Antibody variants against a bacterial TipAS antibiotic-recognition domain-containing protein

The starting design was an antibody Fv that sat against a largely helical surface of its target, a bacterial TipAS antibiotic-recognition domain-containing protein. Every structure and outcome here was predicted by computation, and no binding was measured.

Target: MPMAKRRRQPRRPREKSPTVSYTDPQGNVLELRERLSAATIAKIGEPPASHAASLEDAWARREEALFERLAVSWEISGLPLDDQKMLLGRYRMAAPDERAWVRRTIAEHLERHIPELT

Starting design: VH: QVQLVQSGAEVKKPGSSVKVSCKASGGNTSYSRIHWVRQAPGQGLEWMGEIIFGLGWTDYNQRFKGRVTITADESTSTAYMELSSLRSEDTAVYYCARRHYIDGYVRIDIWGQGTLVTVSS VL: DIVMTQTPLSLSVTPGQPASISCRSSQSLLDSDDNSLLHWYLQKPGQSPQLLIYEASNRASGVPDRFSGSGSGTDFTLKISRVEAEDVGVYYCMQILQLPYTFGQGTKLEIK

The predicted pose of the binder on its target:
């Protein structure tokens, strides 16, 4: 299987950062980074910028940033998606059921693997 | 030191709503979880739902059939639980509790003092 | 919903004697790392619940070492090696494996 974050030019293989895979009721598979760096954890724990148009906007931006930092790949109907722009775009287009499942999955992931945040 | 301080006791009529507040001081992050648990007189504990402060993500015990709404205001470190269409069986002490991680373990160890809500004609 | 069943529902103990409370779940409380996601609480008269034991066997901060928890999966036990007057109250087990989180019915401890 190709490594997530593939480029036009091959790179020498590197030790892969640990990930955890989660399967939804439809059999789709979301792969999340097991951990985040201490600097990233500190940054995402900061309050939202005061420029947010609303509380809901601040929540949405934080949710997307969190997904972007955690998501490595998403296999949907057997087709893997591992490009970061495409992952975020797919999440933005997620149906309500899919989004609810991803939120629950991220919440459980944080508690279990990045509990410093909770 | 983390503390949870709840709003005072309330007396309500059937069919009305109540909104209980829970102010967290010290130690909360944007991803901290606040739980709501109630206890009817002489009865056990019942989990109602939870919220993650900075995300606004909630989960509810479906037993309440959409009558419970949990919200948060991160700028004041305060969570709220609103229970609508009150019935006499909703008379209970309502607690908030905090979930956090220490030394490799998640625990729910900080509880508010409780808020008595009495529903009577 | 995961059903949590406590036995006994009440317990009357002479000071200095041991006490034992059982909690059984309708399904395994093991997570994927084999941790049992079961907590024990004491609610003293007129007070909020107080965490005693987290994840089956770990004592919370400030809890005397006469309290211990054991068990895994579906069967759990809270033991008090020597009951004291301050231990009076209702003991609850709680599972946090899956929503909705659920409690046992409680075990009322009284002093003879």

Binder residues carry HC (heavy chain) or LC (light chain), and numbering runs sequentially along each chain. In CDR-H1, HC Y31 lay against target I44, R62 and L117 and hydrogen-bonded to the I44 backbone, while HC T29 and HC S30 bonded to the backbones of target L117 and G45, respectively. In CDR-H2, HC L55 rested on target R62 and L66, and HC W57 on target E63, R103, I106 and A107. Salt bridges joined HC R33 and HC R99 to target E111, framework HC E74 to target R62, and LC D33 to target R112.

1. Following HC R99->Y, the binder was predicted to bind the target much more weakly. This CDR-H3 arginine had lain against target E111 and formed a salt bridge with it. The mutant could not be placed reliably, so its contacts were unknown, but losing the positive charge opposite the glutamate is a plausible cause. The arginine stayed.

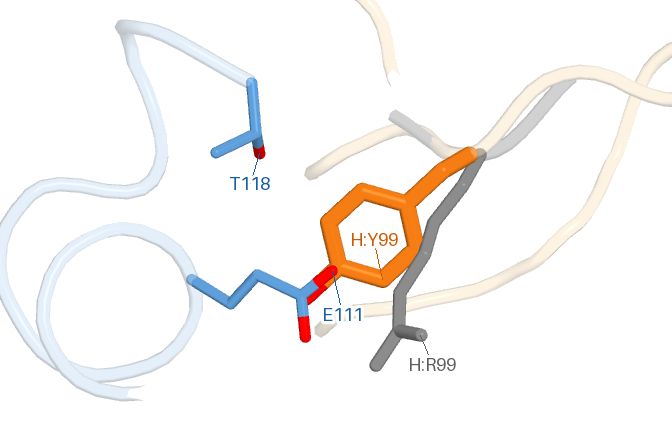
HC R99->Y laid onto the earlier pose, with the old side chain gray, the new one orange, and target E111 and T118 blue. Here and below, any dashes link polar atoms that lie close in one sampled model; the text goes by what most predictions agree on, which may be fewer bonds.

2. It seemed from the prediction that the HC Y101->L mutant bound far less strongly than the starting design. The tyrosine, also in CDR-H3, had rested on target P115, and with leucine no dependable pose emerged. Aromatic rings often stack well on proline, and a shorter, branched side chain may have been a poor substitute. The mutation was dropped.

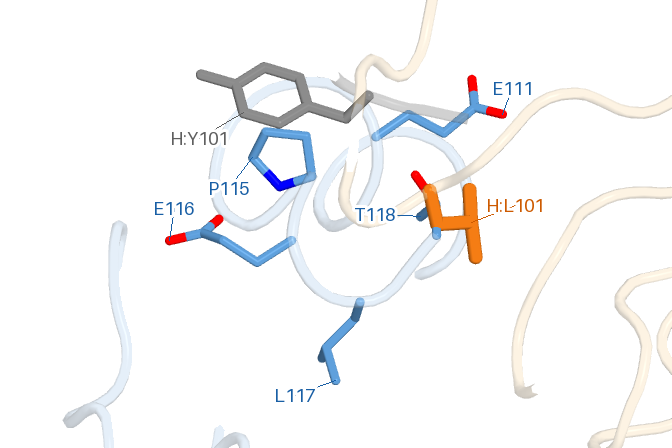
HC Y101->L laid onto the earlier pose, with target E111 and P115 through T118.

3. Where HC Y31->T was made, the predicted affinity slipped. The tyrosine had spanned target I44, R62 and L117, residues far apart in sequence. The mutant's placement was uncertain, but threonine was probably too short to cover that patch. The starting design remained the best so far.

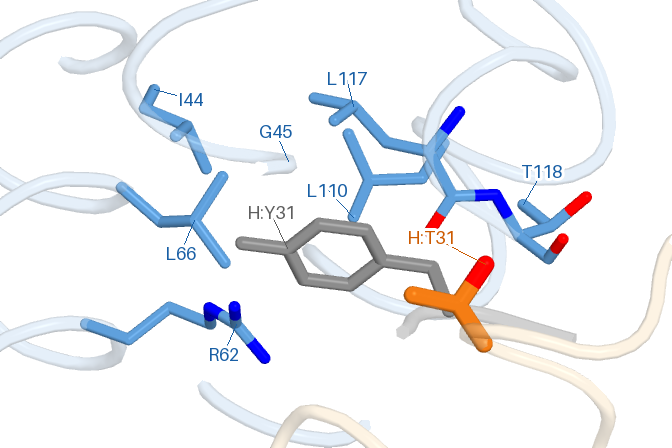
HC Y31->T among target residues including I44, R62 and L117.

4. Judged against the best design so far, the HC G56->S mutant's modelled hold was neither firmer nor looser. The CDR-H2 glycine had only grazed target W59, whereas serine settled against it. HC Y31 gained hydrogen bonds to target R62 and L117, and HC Y101 traded its contact with target P115 for a hydrogen bond to target R112. However, HC F53 lost its backbone bond to target W59, and HC W57 left target A107. Gains and losses may have cancelled, and glycine was kept.

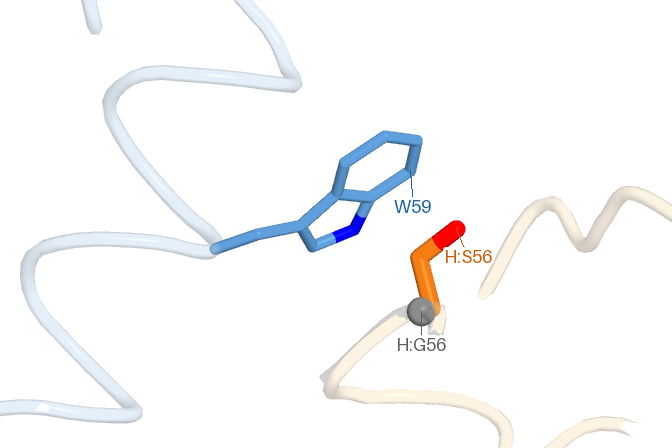
HC G56->S beside target W59.

5. After HC Y31->F, the binder was predicted to bind much tighter. Removing the hydroxyl cost the hydrogen bond to target I44, but the ring stayed against target I44, R62 and L117, added target L110, and the residue made a backbone-to-backbone bond with L117. Nearby, HC T29 moved its hydrogen bond from target L117 to T118, and HC S30 settled onto target G45 while releasing R62. HC F53 lost its bond to target W59. A plain phenyl ring probably suited this largely hydrophobic patch better. This mutant became the best design so far.

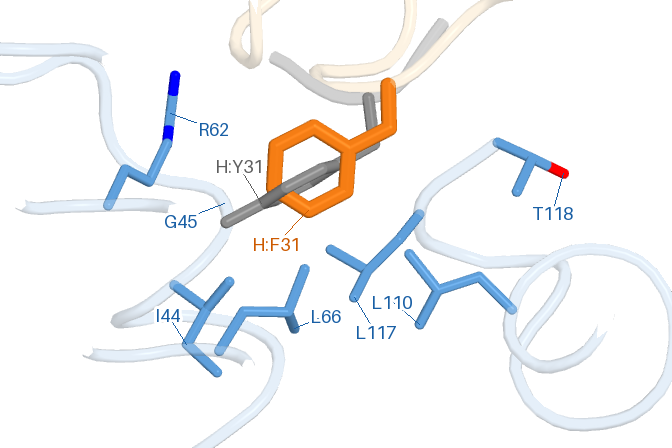
HC Y31->F with target residues including I44, R62, L110 and L117.

6. Following HC G56->R, the binder bound more weakly in the prediction. Arginine lay against target W59, which glycine had scarcely reached, while HC S30 lost its packing against target G45. Arginine can stack favorably on tryptophan, yet neither it nor serine had turned contact with W59 into a gain. Its bulk or charge may have carried an extra cost, and it was not kept.

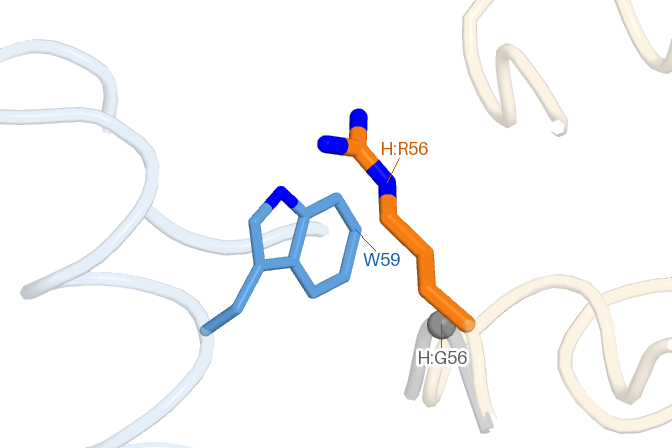
HC G56->R next to target W59.

7. The HC F31->S mutant appeared, as modelled, to bind far less strongly than the best design so far. Serine gave up the ring's contacts with target I44, R62, L110 and L117 and touched target T118 instead. The pose shifted, bringing HC L55 onto target L110 and breaking the bonds from HC T29 and HC S30 to the target backbone. This suggested that the ring helped to position the whole loop, and phenylalanine stayed.

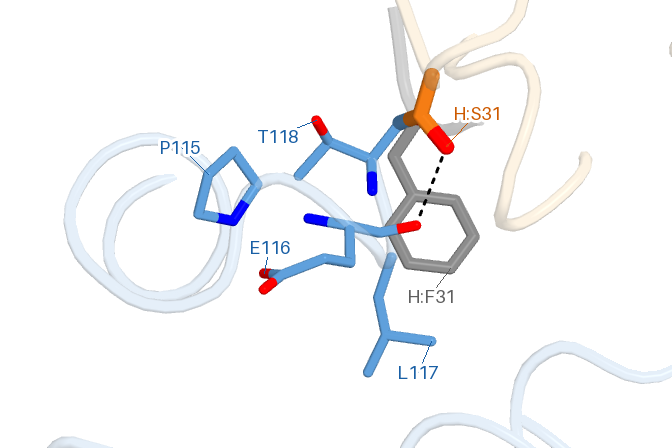
HC F31->S with the old binder laid onto the new pose, showing target P115 through T118.

8. Where HC F31->N was made, the computed affinity fell sharply. The mutant had no trustworthy pose to compare with the ring's seat among target I44, R62, L110 and L117. Like threonine and serine, asparagine is small and polar, and it presumably could not supply the broad nonpolar surface. It too was set aside.

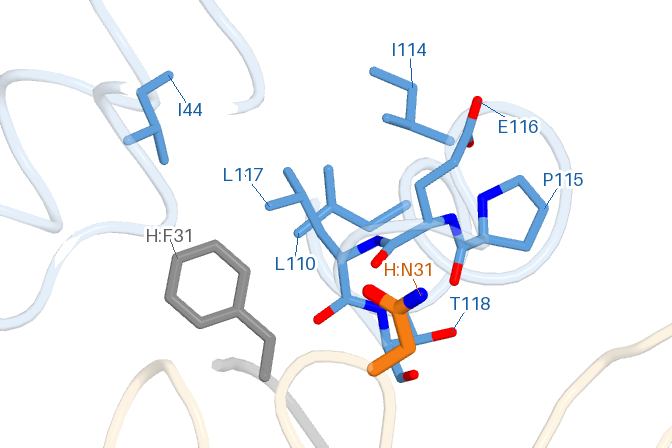
HC F31->N laid onto the earlier pose, with target residues including I44, L110 and L117.

9. Judged against the best design so far, the HC L55->I mutant's predicted hold was far looser. Leucine had fitted against target R62 and L66, and the mutant's position was left unresolved. The two side chains are equal in size and similarly hydrophobic, so shape was the likely issue: isoleucine branches closer to the backbone and may have crowded this part of CDR-H2. Leucine was retained.

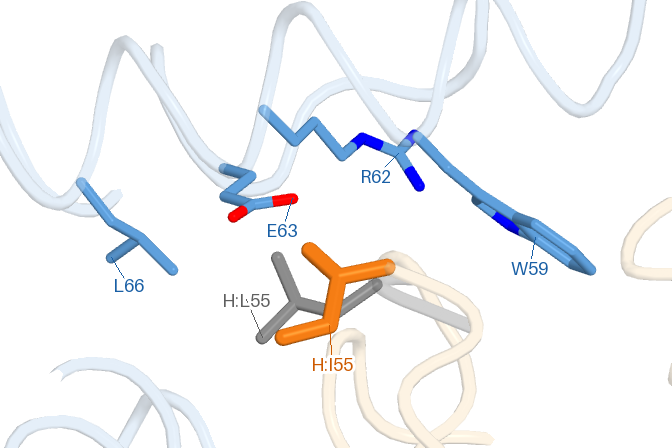
HC L55->I with target W59, R62, E63 and L66.

10. After HC S30->Y, the binder was expected to bind about as before. Serine had both touched target G45 and hydrogen-bonded to its backbone. Tyrosine kept the contact, lost the bond and reached target L117. The added surface may have just offset the lost bond, and the mutation was not carried forward.

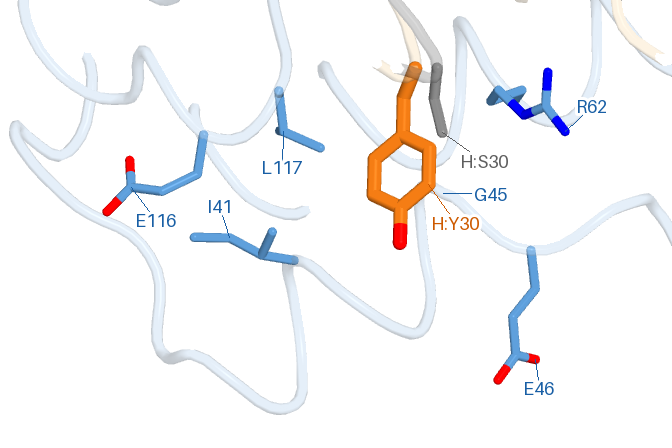
HC S30->Y with target residues including G45, R62 and L117.

11. Following HC S32->Q, the binder was predicted to bind more strongly. Both serine and glutamine sat at the fringe of the interface in CDR-H1, only brushing target L117 and T118, so the contacts did not explain the gain. The mutation joined HC Y31->F in the best design so far.

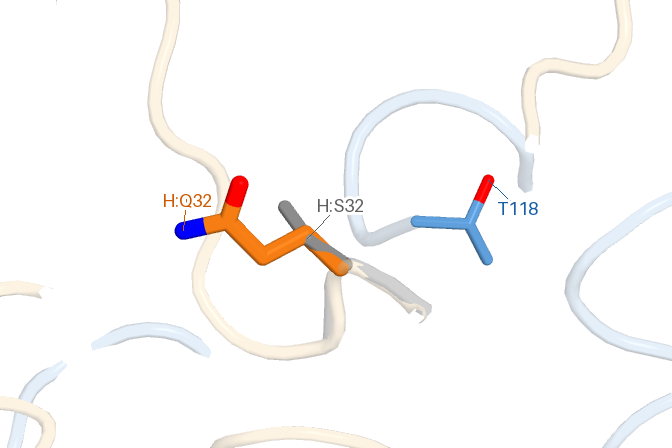
HC S32->Q near target T118.

12. It seemed from the model that the HC W57->I mutant bound less strongly than the best design so far. Tryptophan had hydrogen-bonded to target E63 and lain across E63, R103 and I106, whereas isoleucine touched target R103 and R104. HC G54 lost its backbone bond to target R62, and HC L55 came off target R62 and L66. New contacts elsewhere, including HC F31 with target L66, apparently did not compensate. Tryptophan stayed.

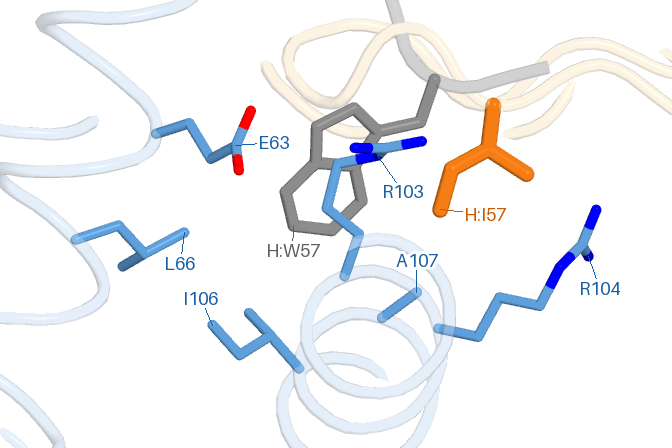
HC W57->I with target residues including E63, R103, R104 and I106.

13. Where HC W57->M was made, the predicted affinity dropped steeply. Methionine lay against target R103, R104 and A107, giving up target E63 and I106. HC G54 and HC L55 again let go of target R62, although HC R33 gained a salt bridge to target E111. Both replacements suggested that the broad indole and its hydrogen bond helped seat CDR-H2, though the contacts did not show why methionine cost more. The mutation was discarded.

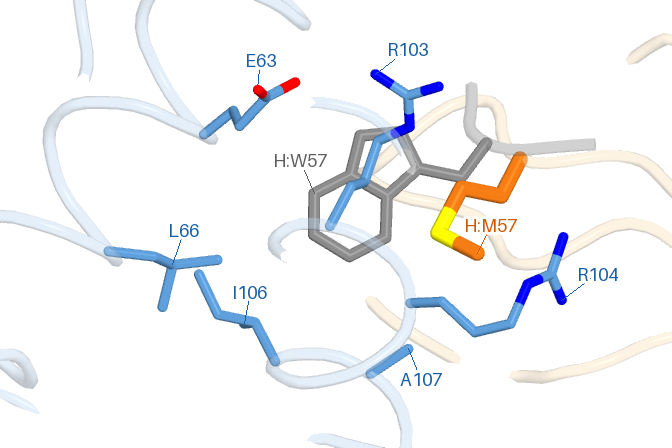
HC W57->M with target residues including E63, R103, R104 and A107.

14. Judged against the best design so far, the HC S30->L mutant's computed hold was firmer. Leucine stayed against target G45 without serine's hydrogen bond. Meanwhile HC F31 drew away from target I44 and R62, and HC E74 from target P47, so the contacts alone did not account for the improvement. A medium-sized nonpolar side chain may have fitted here better than serine or tyrosine. This became the best design so far.

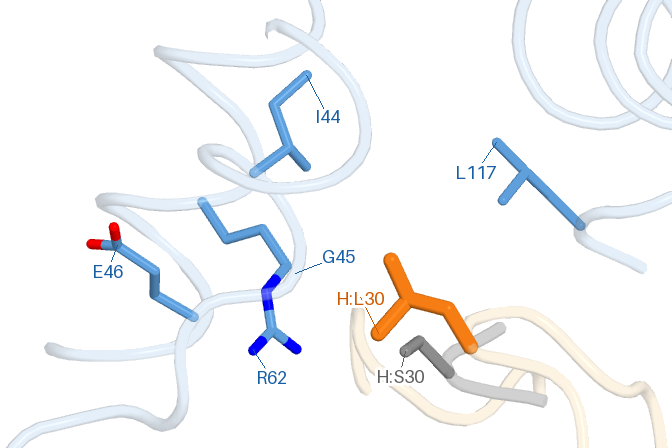
HC S30->L with target I44, G45, E46, R62 and L117.

15. After LC L37->H, the binder was predicted to bind much as before. Neither leucine nor histidine at this CDR-L1 position kept a consistent contact with the target, which was probably why the change mattered little. Leucine was left in place.

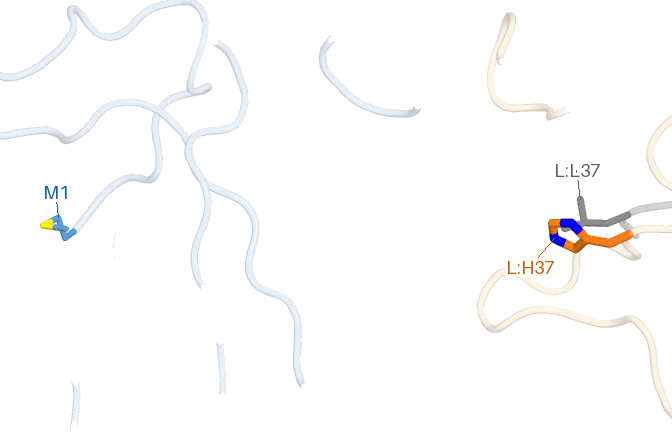
LC L37->H shown with target M1.

The best design overall carried HC S30->L + HC Y31->F + HC S32->Q. It was predicted to bind far better than the start, and its interface was modelled with confidence.

Final design: VH: QVQLVQSGAEVKKPGSSVKVSCKASGGNTLFQRIHWVRQAPGQGLEWMGEIIFGLGWTDYNQRFKGRVTITADESTSTAYMELSSLRSEDTAVYYCARRHYIDGYVRIDIWGQGTLVTVSS VL: DIVMTQTPLSLSVTPGQPASISCRSSQSLLDSDDNSLLHWYLQKPGQSPQLLIYEASNRASGVPDRFSGSGSGTDFTLKISRVEAEDVGVYYCMQILQLPYTFGQGTKLEIK

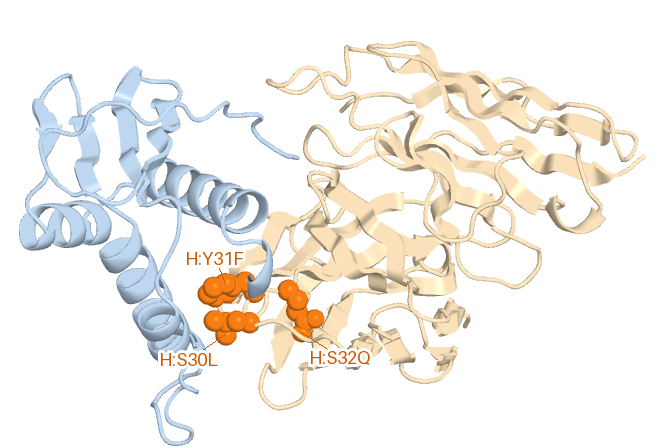
The whole final complex, with the target pale blue, the binder pale orange and the side chains that differ from the start as orange spheres.

The predictions favored an interface carried by the heavy chain. In CDR-H1 they preferred a nonpolar aromatic ring at HC 31, against target L110 and L117, where phenylalanine did much better than tyrosine. They also favored leucine at HC 30, over target G45, and glutamine at HC 32, though for less clear reasons. In CDR-H2 they favored leucine at HC 55, against target R62, E63 and L66, and tryptophan at HC 57, bridging target E63 to R103 and I106, with glycine or serine between them. In CDR-H3 they favored arginine at HC 99, paired with target E111, and tyrosine at HC 101, which ended up against target E111 and R112. The bonds from HC G54 and HC E74 to target R62, and from HC T29 and HC R98 to the target's C-terminal backbone, were present in the final model but were not tested by mutation.

The changes to avoid, on these predictions, were small polar residues at HC 31, arginine at HC 56, giving up the charge at HC 99, and aliphatic replacements for the rings at HC 57 and HC 101. Even isoleucine at HC 55 was strongly disfavored, so this target appeared to need a matching shape as well as a hydrophobic surface.